# Nanobody variants against a Nitrospirota arginase

The target is arginase from Nitrospirota, possibly just one domain of it.

Target sequence: MAIIFSIGVSADRTDRRQILPFESELRGYFRGLSSLKGILPTGLTDLDPYGDTRFEGERLLQLEQQVEGLLSILEPLYRQERLSAELEPPRVVGLERDPAGAPCGRAGALHFLTSLKDLSRQAREKNLPLLALGD

Starting nanobody, numbered sequentially rather than by an antibody scheme: EVQLVESGGGLVQPGGSLRLSCAASGRTSSIDILGWFRQAPGKGRELVASILTIDDTTYYPDSVEGRFTISRDNAKRMVYLQMNSLRAEDTAVYYCAAIVAVNEYGLDVYWGQGTQVTVSS

Structure prediction before any mutation:
């Protein structure tokens, strides 16, 4: 199941035109980079897939800065091919949401982080919370 | 393996300057990114400066851009953080970090022990 990021004051009052899914496969990818502990945003590592998380004020600013920091580290490594954007799917429990090969990896991680940075900045500029909505 | 040792922290008044140093030893030729992070009490570590070893491209978050400068001296295996126009909110433990791509799917991050910077009247 996906955690859904969206701007709004509550789960029923969010901007449904700008939702950002944080899929379990992508969460697994970031956990697989376990040596990134300390630079991976804590807001991403500790999300409850069955609860809601609210980012506002200092917590939202910190998320935005940590996401931008992570992008500054990962993007050049992908560009230099020091790190592969292709996720290695789990052999026993490969979680493909699309059997035709939905991308998880460089395109998915960079797109997600870039989108999360932009969404966080928009929420801050609008003085609205960013919500991470579990199932 | 990479070992990192920071120095240069201390107490400084608002508006003042400090220069942090980080001595790197071990397998330093494999490092892809060198950086400085900070951690205030009760918060996560925050990247404040990084430099790519391939071309010296730098990154700074908005909170420190224009005030902090990362540099390195590869011959001496040193990384520096020049901090100017310091503010109370810059108070934190500052960590030097080295990031190494160990394979296509993994990174190692090596941390120093940290050096305290306190900005106080």
């Amino acid at each position: 199941m996906a955690i859904i990021f969206s701007i709004g004051v509550s789960a029923d009052r969010t901007d449904r035109r700008q939702i950002l899914p944080f899929e379990s496969e992508l969460r697994g990818y970031f956990r697989g980079l376990s040596s990134l502990k300390g630079i991976l945003p804590t807001g991403l590592t500790d999300l409850d897939p069955y609860g809601d998380t609210r980012f506002e004020g200092e917590r939202l600013l910190q998320l935005e800065q940590q996401v931008e920091g992570l992008l500054s580290i990962l993007e050049p490594l992908y560009r230099q091919e020091r790190l592969s954007a292709e996720l290695e799917p789990p052999r026993v429990v490969g979680l493909e949401r699309d059997p035709a090969g939905a991308p998880c990896g460089r395109a998915g991680a960079l797109h997600f982080l870039t989108s999360l940075k932009d969404l966080s900045r928009q929420a801050r500029e609008k003085n609205l919370p960013l919500l991470a909505l579990g199932d | 393996e990479v070992q990192l040792v920071e120095s240069g922290g201390g107490l400084v008044q608002p508006g003042g300057s400090l220069r942090l140093s980080c001595a790197a030893s071990g397998r330093t030729s494999s490092i892809d990114i060198l950086g400085w992070f900070r951690q205030a009490p009760g918060k996560g570590r925050e990247l404040v400066a990084s430099i790519l070893t391939i071309d010296d491209t730098t990154y700074y978050p908005d909170s420190v851009e224009g005030r902090f400068t990362i540099s390195r001296d590869n011959a001496k295996r040193m990384v520096y953080l020049q901090m100017n126009s310091l503010r109370a909110e810059d108070t934190a433990v500052y960590y030097c970090a080295a990031i190494v791509a160990v394979n296509e799917y993994g990174l190692d991050v090596y941390w120093g022990q940290g050096t305290q910077v306190t900005v106080s009247s």

All structures here were computed, and every statement about binding is a prediction from a modelled interface, not a measurement.

## CDR1 and CDR2 at the target's Ile73 and Pro76

Ile33Leu + Leu52Val was disfavored by the calculation, so the starting design remained the incumbent. In CDR1, Ile33 had rested against the target's Ile73 and Leu77, whereas leucine only grazed Ser72 and Ile73. Val52 in CDR2 kept the contact with target Pro76. The binder shifted, gaining a salt bridge to target Arg79 but losing those to Arg82 and Glu58. Poorer hydrophobic packing at position 33 may have contributed, though the two changes were not separated.

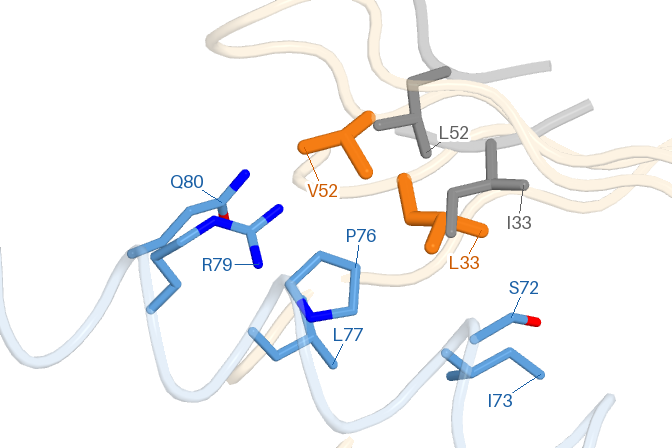
Ile33Leu + Leu52Val near target Ile73, Pro76 and Leu77, with old side chains gray, new ones orange and target residues blue. In every panel, a dashed line is a polar contact in that particular model; a bond that most other predictions lack is treated as absent in the text.

## CDR3 at the target's Ser35 loop, and its neighbors

With Leu107Asp + Asp108Asn, the modelled interface improved, and both changes were carried forward in a new incumbent. Leu107 had made a backbone hydrogen bond to target Ser35 and packed against Leu36, Leu77 and Leu83; aspartate touched only Ser35. Position 108 went the other way. Its aspartate had hardly reached Ser35, but asparagine paired backbone to backbone with it, formed hydrogen bonds to Ser35 and Ser84, and lay against Leu87. An amide can both donate and accept hydrogen bonds, which plausibly suits these two serines.

The binder also settled differently, bringing Ile33 onto target Pro76, Ile99 onto Leu77 and Ala101 onto Gln80.

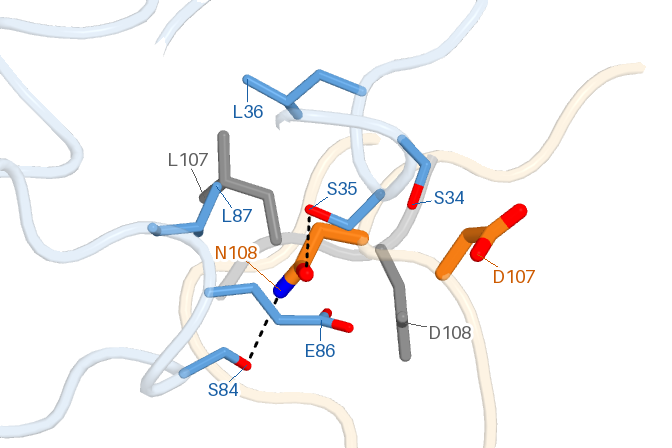
Leu107Asp + Asp108Asn near target Ser35, Ser84 and Leu87, with the old binder laid onto the new pose.

Ile33Ser + Asp107Glu made binding far less likely, by the model. No reliable pose emerged, so the new contacts could not be read. Binder Ile33 had covered the target's Ile73, Pro76 and Leu77, a greasy patch that a small polar serine would be expected to fill poorly. The longer acid at 107 may also have mattered.

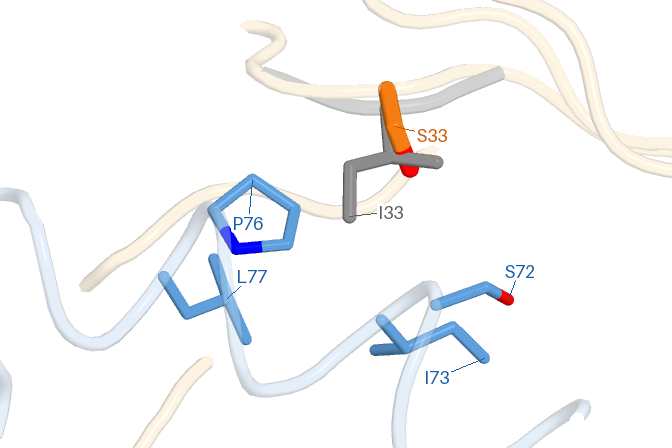
Ile33Ser, laid onto the incumbent's pose, beside target Ile73, Pro76 and Leu77.

Predicted affinity was much lower for Ser50Leu + Asp107Gly. Like the serine before it, Leu50 in CDR2 only skimmed the target, now at Ile73 as well as Ser72. Gly107 gave up the contact with target Ser35, and binder Ile33 came off Ile73. Added bulk in CDR2 or a more flexible CDR3 could each explain this.

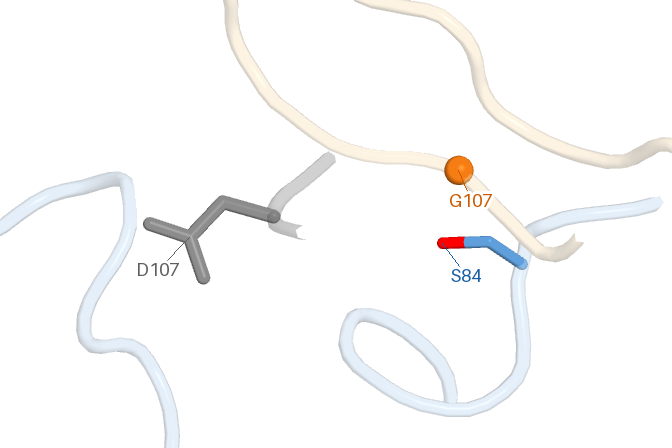
Asp107Gly with target Ser84, the old binder laid onto the new pose.

Tyr59Val + Asp107Gln was strongly disfavored. The CDR2 tyrosine had lain across the target's Glu68, Gly69 and Ser72, and valine was probably too short to reach that helix. Gln107 also found no lasting partner. As the pose moved, binder Ala101 lost a backbone hydrogen bond to target Ser84, and Val102 left Leu83.

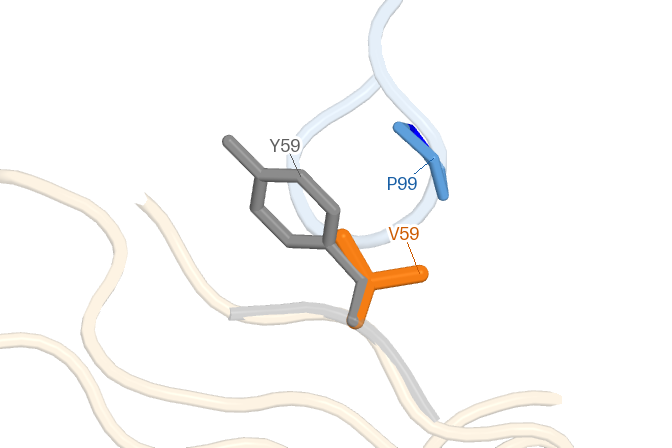
Tyr59Val with target Pro99, the old binder laid onto the new pose.

Ala101Leu + Asn108Tyr was expected to hurt badly, and the model could not place the binder with confidence. Both original residues had hydrogen-bonded to target Ser84, Ala101 through its backbone, and Asn108 had also held Ser35. Larger side chains may have prevented so close an approach, and tyrosine could hardly reproduce the amide's bonding geometry.

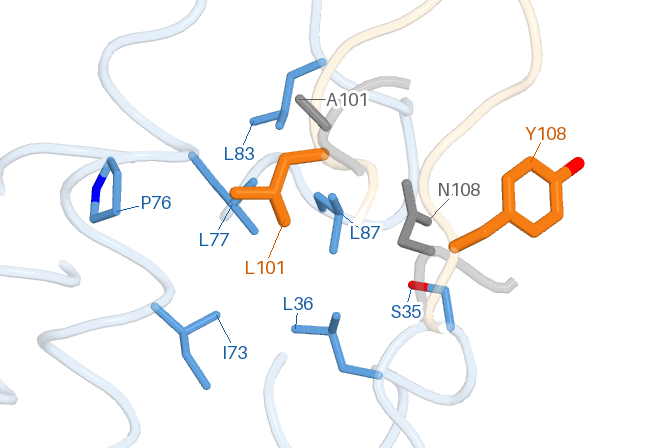
Ala101Leu + Asn108Tyr, laid onto the incumbent's pose, among target residues including Ser35, Leu77, Leu83 and Leu87.

Asp107Ile alone caused the modelled interface to deteriorate sharply. Isoleucine traded target Ser35 for Leu36 and Leu77, which looks like a sensible hydrophobic match. However, binder Ile33, Ile99 and Ala101 lost their respective contacts with Pro76, Leu77 and Gln80. New packing at one residue did not guarantee a better interface overall.

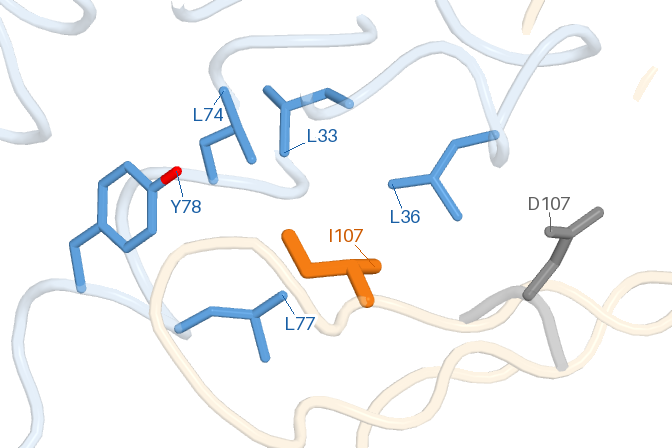
Asp107Ile near target Leu33, Leu36 and Leu77, with the old binder laid onto the new pose.

Val102Ser + Asp107Asn left predicted affinity about unchanged, and the incumbent stayed. Ser102 kept valine's contact with target Arg82 but not Leu83, while Asn107 no longer held Ser35. Unless the changes offset each other, neither those lost contacts nor the charge at 107 was essential.

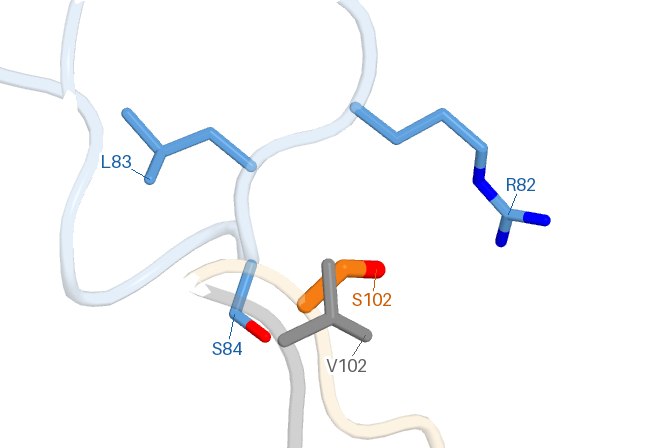
Val102Ser beside target Arg82, Leu83 and Ser84.

## The hydrophobic patch around the target's Ile73

The calculation weighed heavily against Leu52Ile + Ile99Tyr. Position 52 still sat on target Pro76. In CDR3, Ile99 had packed against Ile73 and Leu77; tyrosine kept Ile73 and reached Leu36 and Ile39, but let go of Leu77. A large ring with a hydroxyl may fit this aliphatic patch poorly, although the contacts alone do not explain so large a drop.

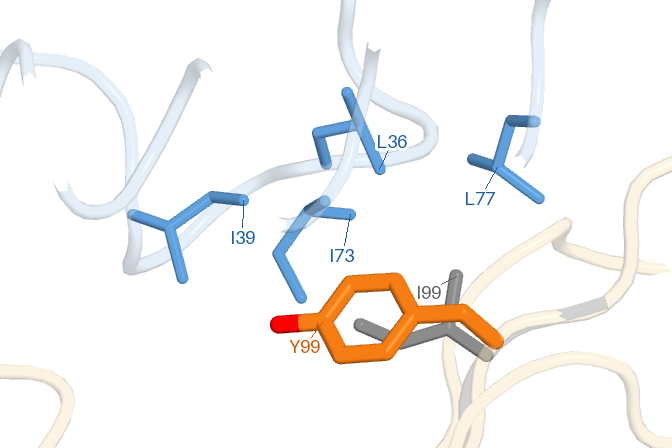
Ile99Tyr among target Leu36, Ile39, Ile73 and Leu77.

Ile33Leu + Asn108Arg was far less likely to bind, by the model, and yielded no trustworthy pose. It altered both the side chain covering target Ile73, Pro76 and Leu77 and the one bridging Ser35 and Ser84. Arginine may have been too long for the latter site, but leucine at 33 had also appeared in an earlier disfavored variant, so either could be responsible.

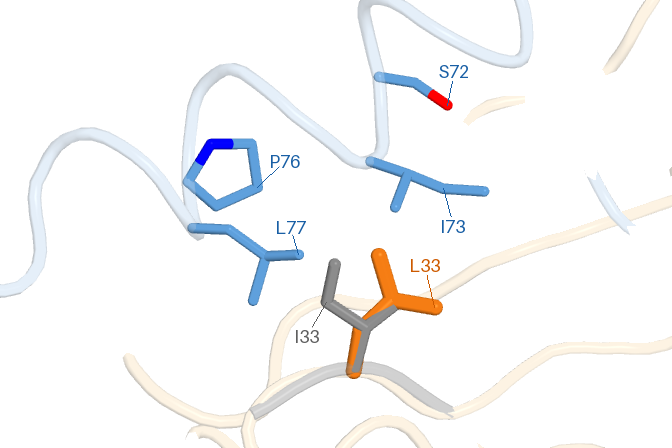
Ile33Leu, laid onto the incumbent's pose, near target Ser72, Ile73, Pro76 and Leu77.

## CDR2 at the target's Ser72, and the CDR3 edge

For Tyr59Asn + Asp107Ile, predicted affinity was lower. Asn59 replaced the tyrosine's broad packing with a hydrogen bond to target Ser72, and Ile107 merely brushed target Leu33, Ser35 and Leu77. The pose shifted, with the same losses at Pro76, Leu77 and Gln80 seen for Asp107Ile alone. Since that single change fared worse still, Asn59 was not evidently the problem.

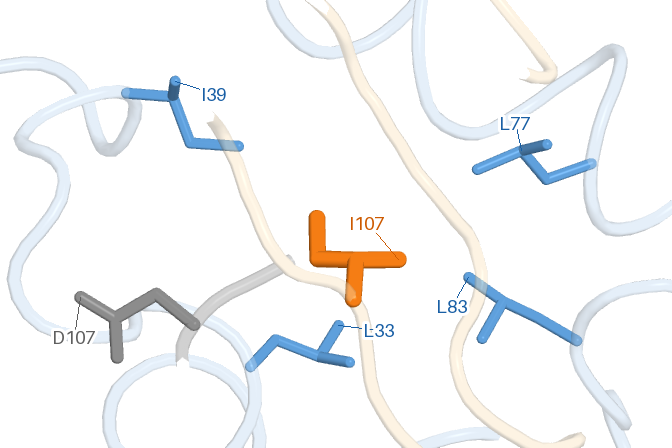
Asp107Ile near target Leu33, Ile39, Leu77 and Leu83, with the old binder laid onto the new pose.

Tyr59Lys was favored by the calculation and became the incumbent, on top of Asp107 and Asn108. Lysine gave up the tyrosine's contacts with target Glu68 and Gly69, kept Ser72, and formed a salt bridge with Glu75. This change came alone, so the gain belongs to it. The likely reason is that a long, flexible side chain could lie along the helix and deliver a positive charge to the acid.

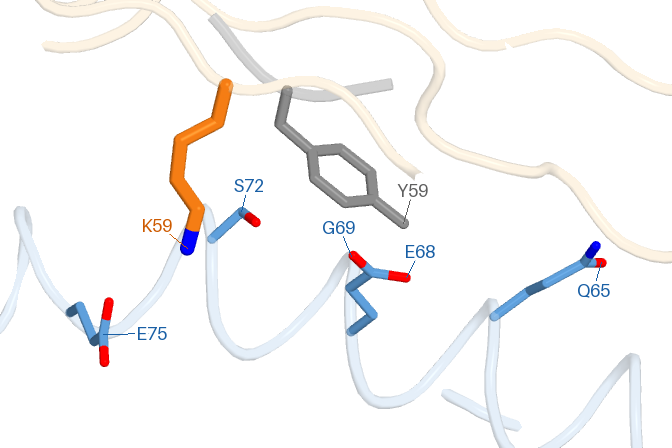
Tyr59Lys beside target Glu68, Gly69, Ser72 and Glu75.

Asp107Leu was essentially neutral in the calculation and was not kept. The restored leucine made a backbone hydrogen bond to target Ser35 and packed against Ser35, Leu36, Glu86 and Leu87. It lost the same three contacts elsewhere as isoleucine had, so those losses cannot by themselves explain isoleucine's result; branching next to the backbone may be the difference. This reversion also suggests that Asn108 supplied most of the earlier paired gain, though it was tested with Lys59 present.

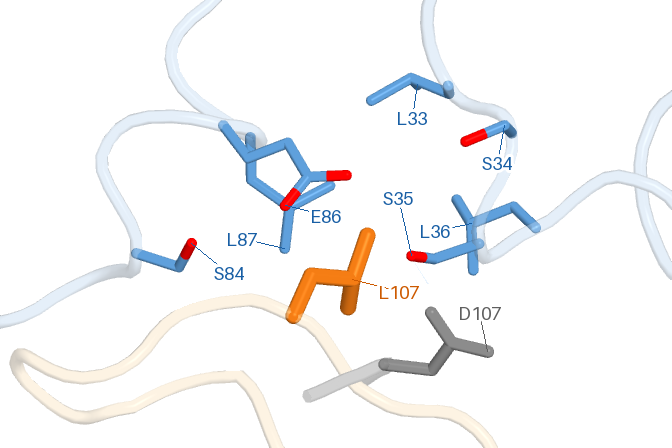
Asp107Leu near target Ser35, Leu36, Glu86 and Leu87.

The modelled interface deteriorated with Lys59Pro + Gly106Tyr. Proline lost both target Ser72 and the Glu75 salt bridge. In CDR3, Gly106 had scarcely touched target Glu86, and tyrosine found no stable contact at all. Binder Arg45 gained target Gly38, while Ile99 lost Ile39. Removing the charge pair was a plausible cause, though proline could also have strained the backbone.

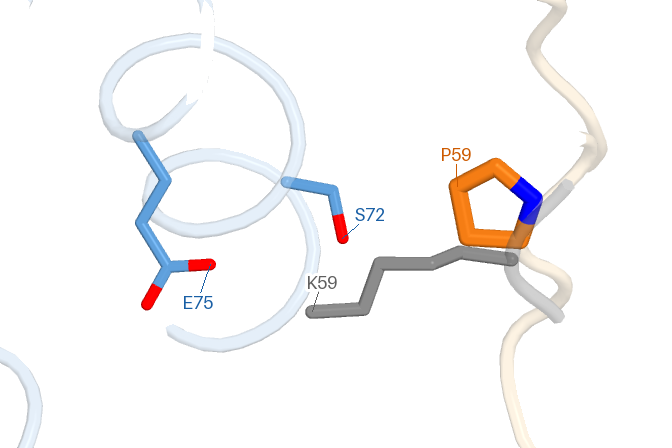
Lys59Pro next to target Ser72 and Glu75.

Ser50Pro + Leu52Phe lowered predicted affinity greatly. Pro50 lost the serine's marginal touch on target Ser72, and Phe52 sat on Pro76 just as leucine had. Binder Lys59, though unchanged, lost its salt bridge to Glu75, suggesting that one or both changes disturbed CDR2.

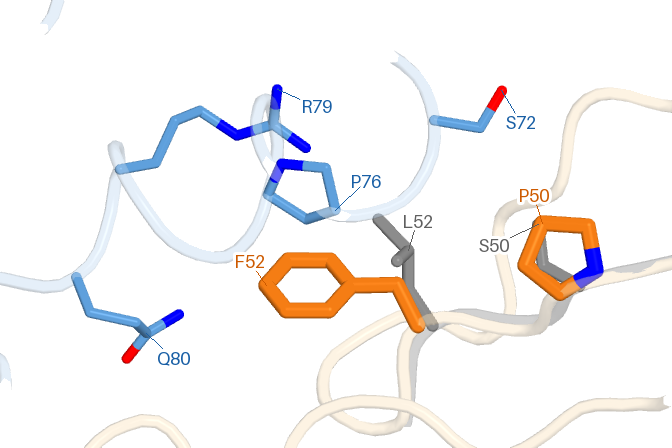
Ser50Pro + Leu52Phe near target Ser72, Pro76, Arg79 and Gln80.

## The whole interface

The best design carried Tyr59Lys + Leu107Asp + Asp108Asn. It was far more likely to bind than the start, by the model, and its interface was predicted with confidence.

Final sequence: EVQLVESGGGLVQPGGSLRLSCAASGRTSSIDILGWFRQAPGKGRELVASILTIDDTTKYPDSVEGRFTISRDNAKRMVYLQMNSLRAEDTAVYYCAAIVAVNEYGDNVYWGQGTQVTVSS

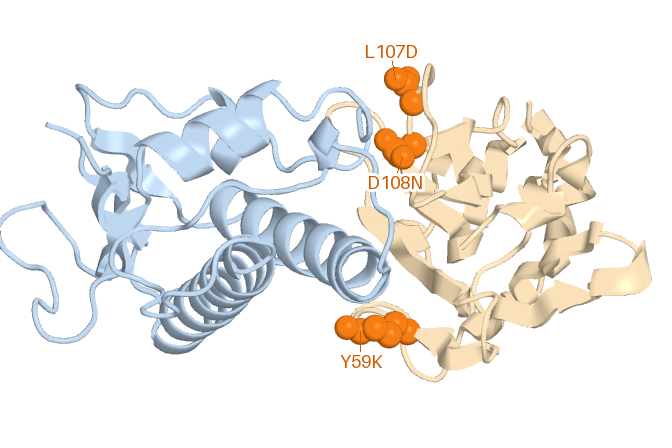
The final complex, with the target pale blue, the binder pale orange and the changed side chains as orange spheres.

The predictions favor a binder with aliphatic side chains over the target's Ile73, Pro76 and Leu77, supplied here by Ile33, Leu52 and Ile99. They favor a long, positively charged residue at 59 to reach target Glu75, and a compact amide at 108 to link target Ser35 and Ser84, supported by backbone hydrogen bonds from Ala101 and Val109. The framework contributed too, with Phe37 and Trp111 on target Ile39 and Lys43 paired with Glu58, although these were never varied.

Position 107 tolerated aspartate, leucine and apparently asparagine, but the calculation argues against isoleucine there. It also suggests avoiding bulk at 50, 99, 101 and 108, proline at 50 or 59, and replacement of Ile33, with the caution that those changes were only tested in pairs.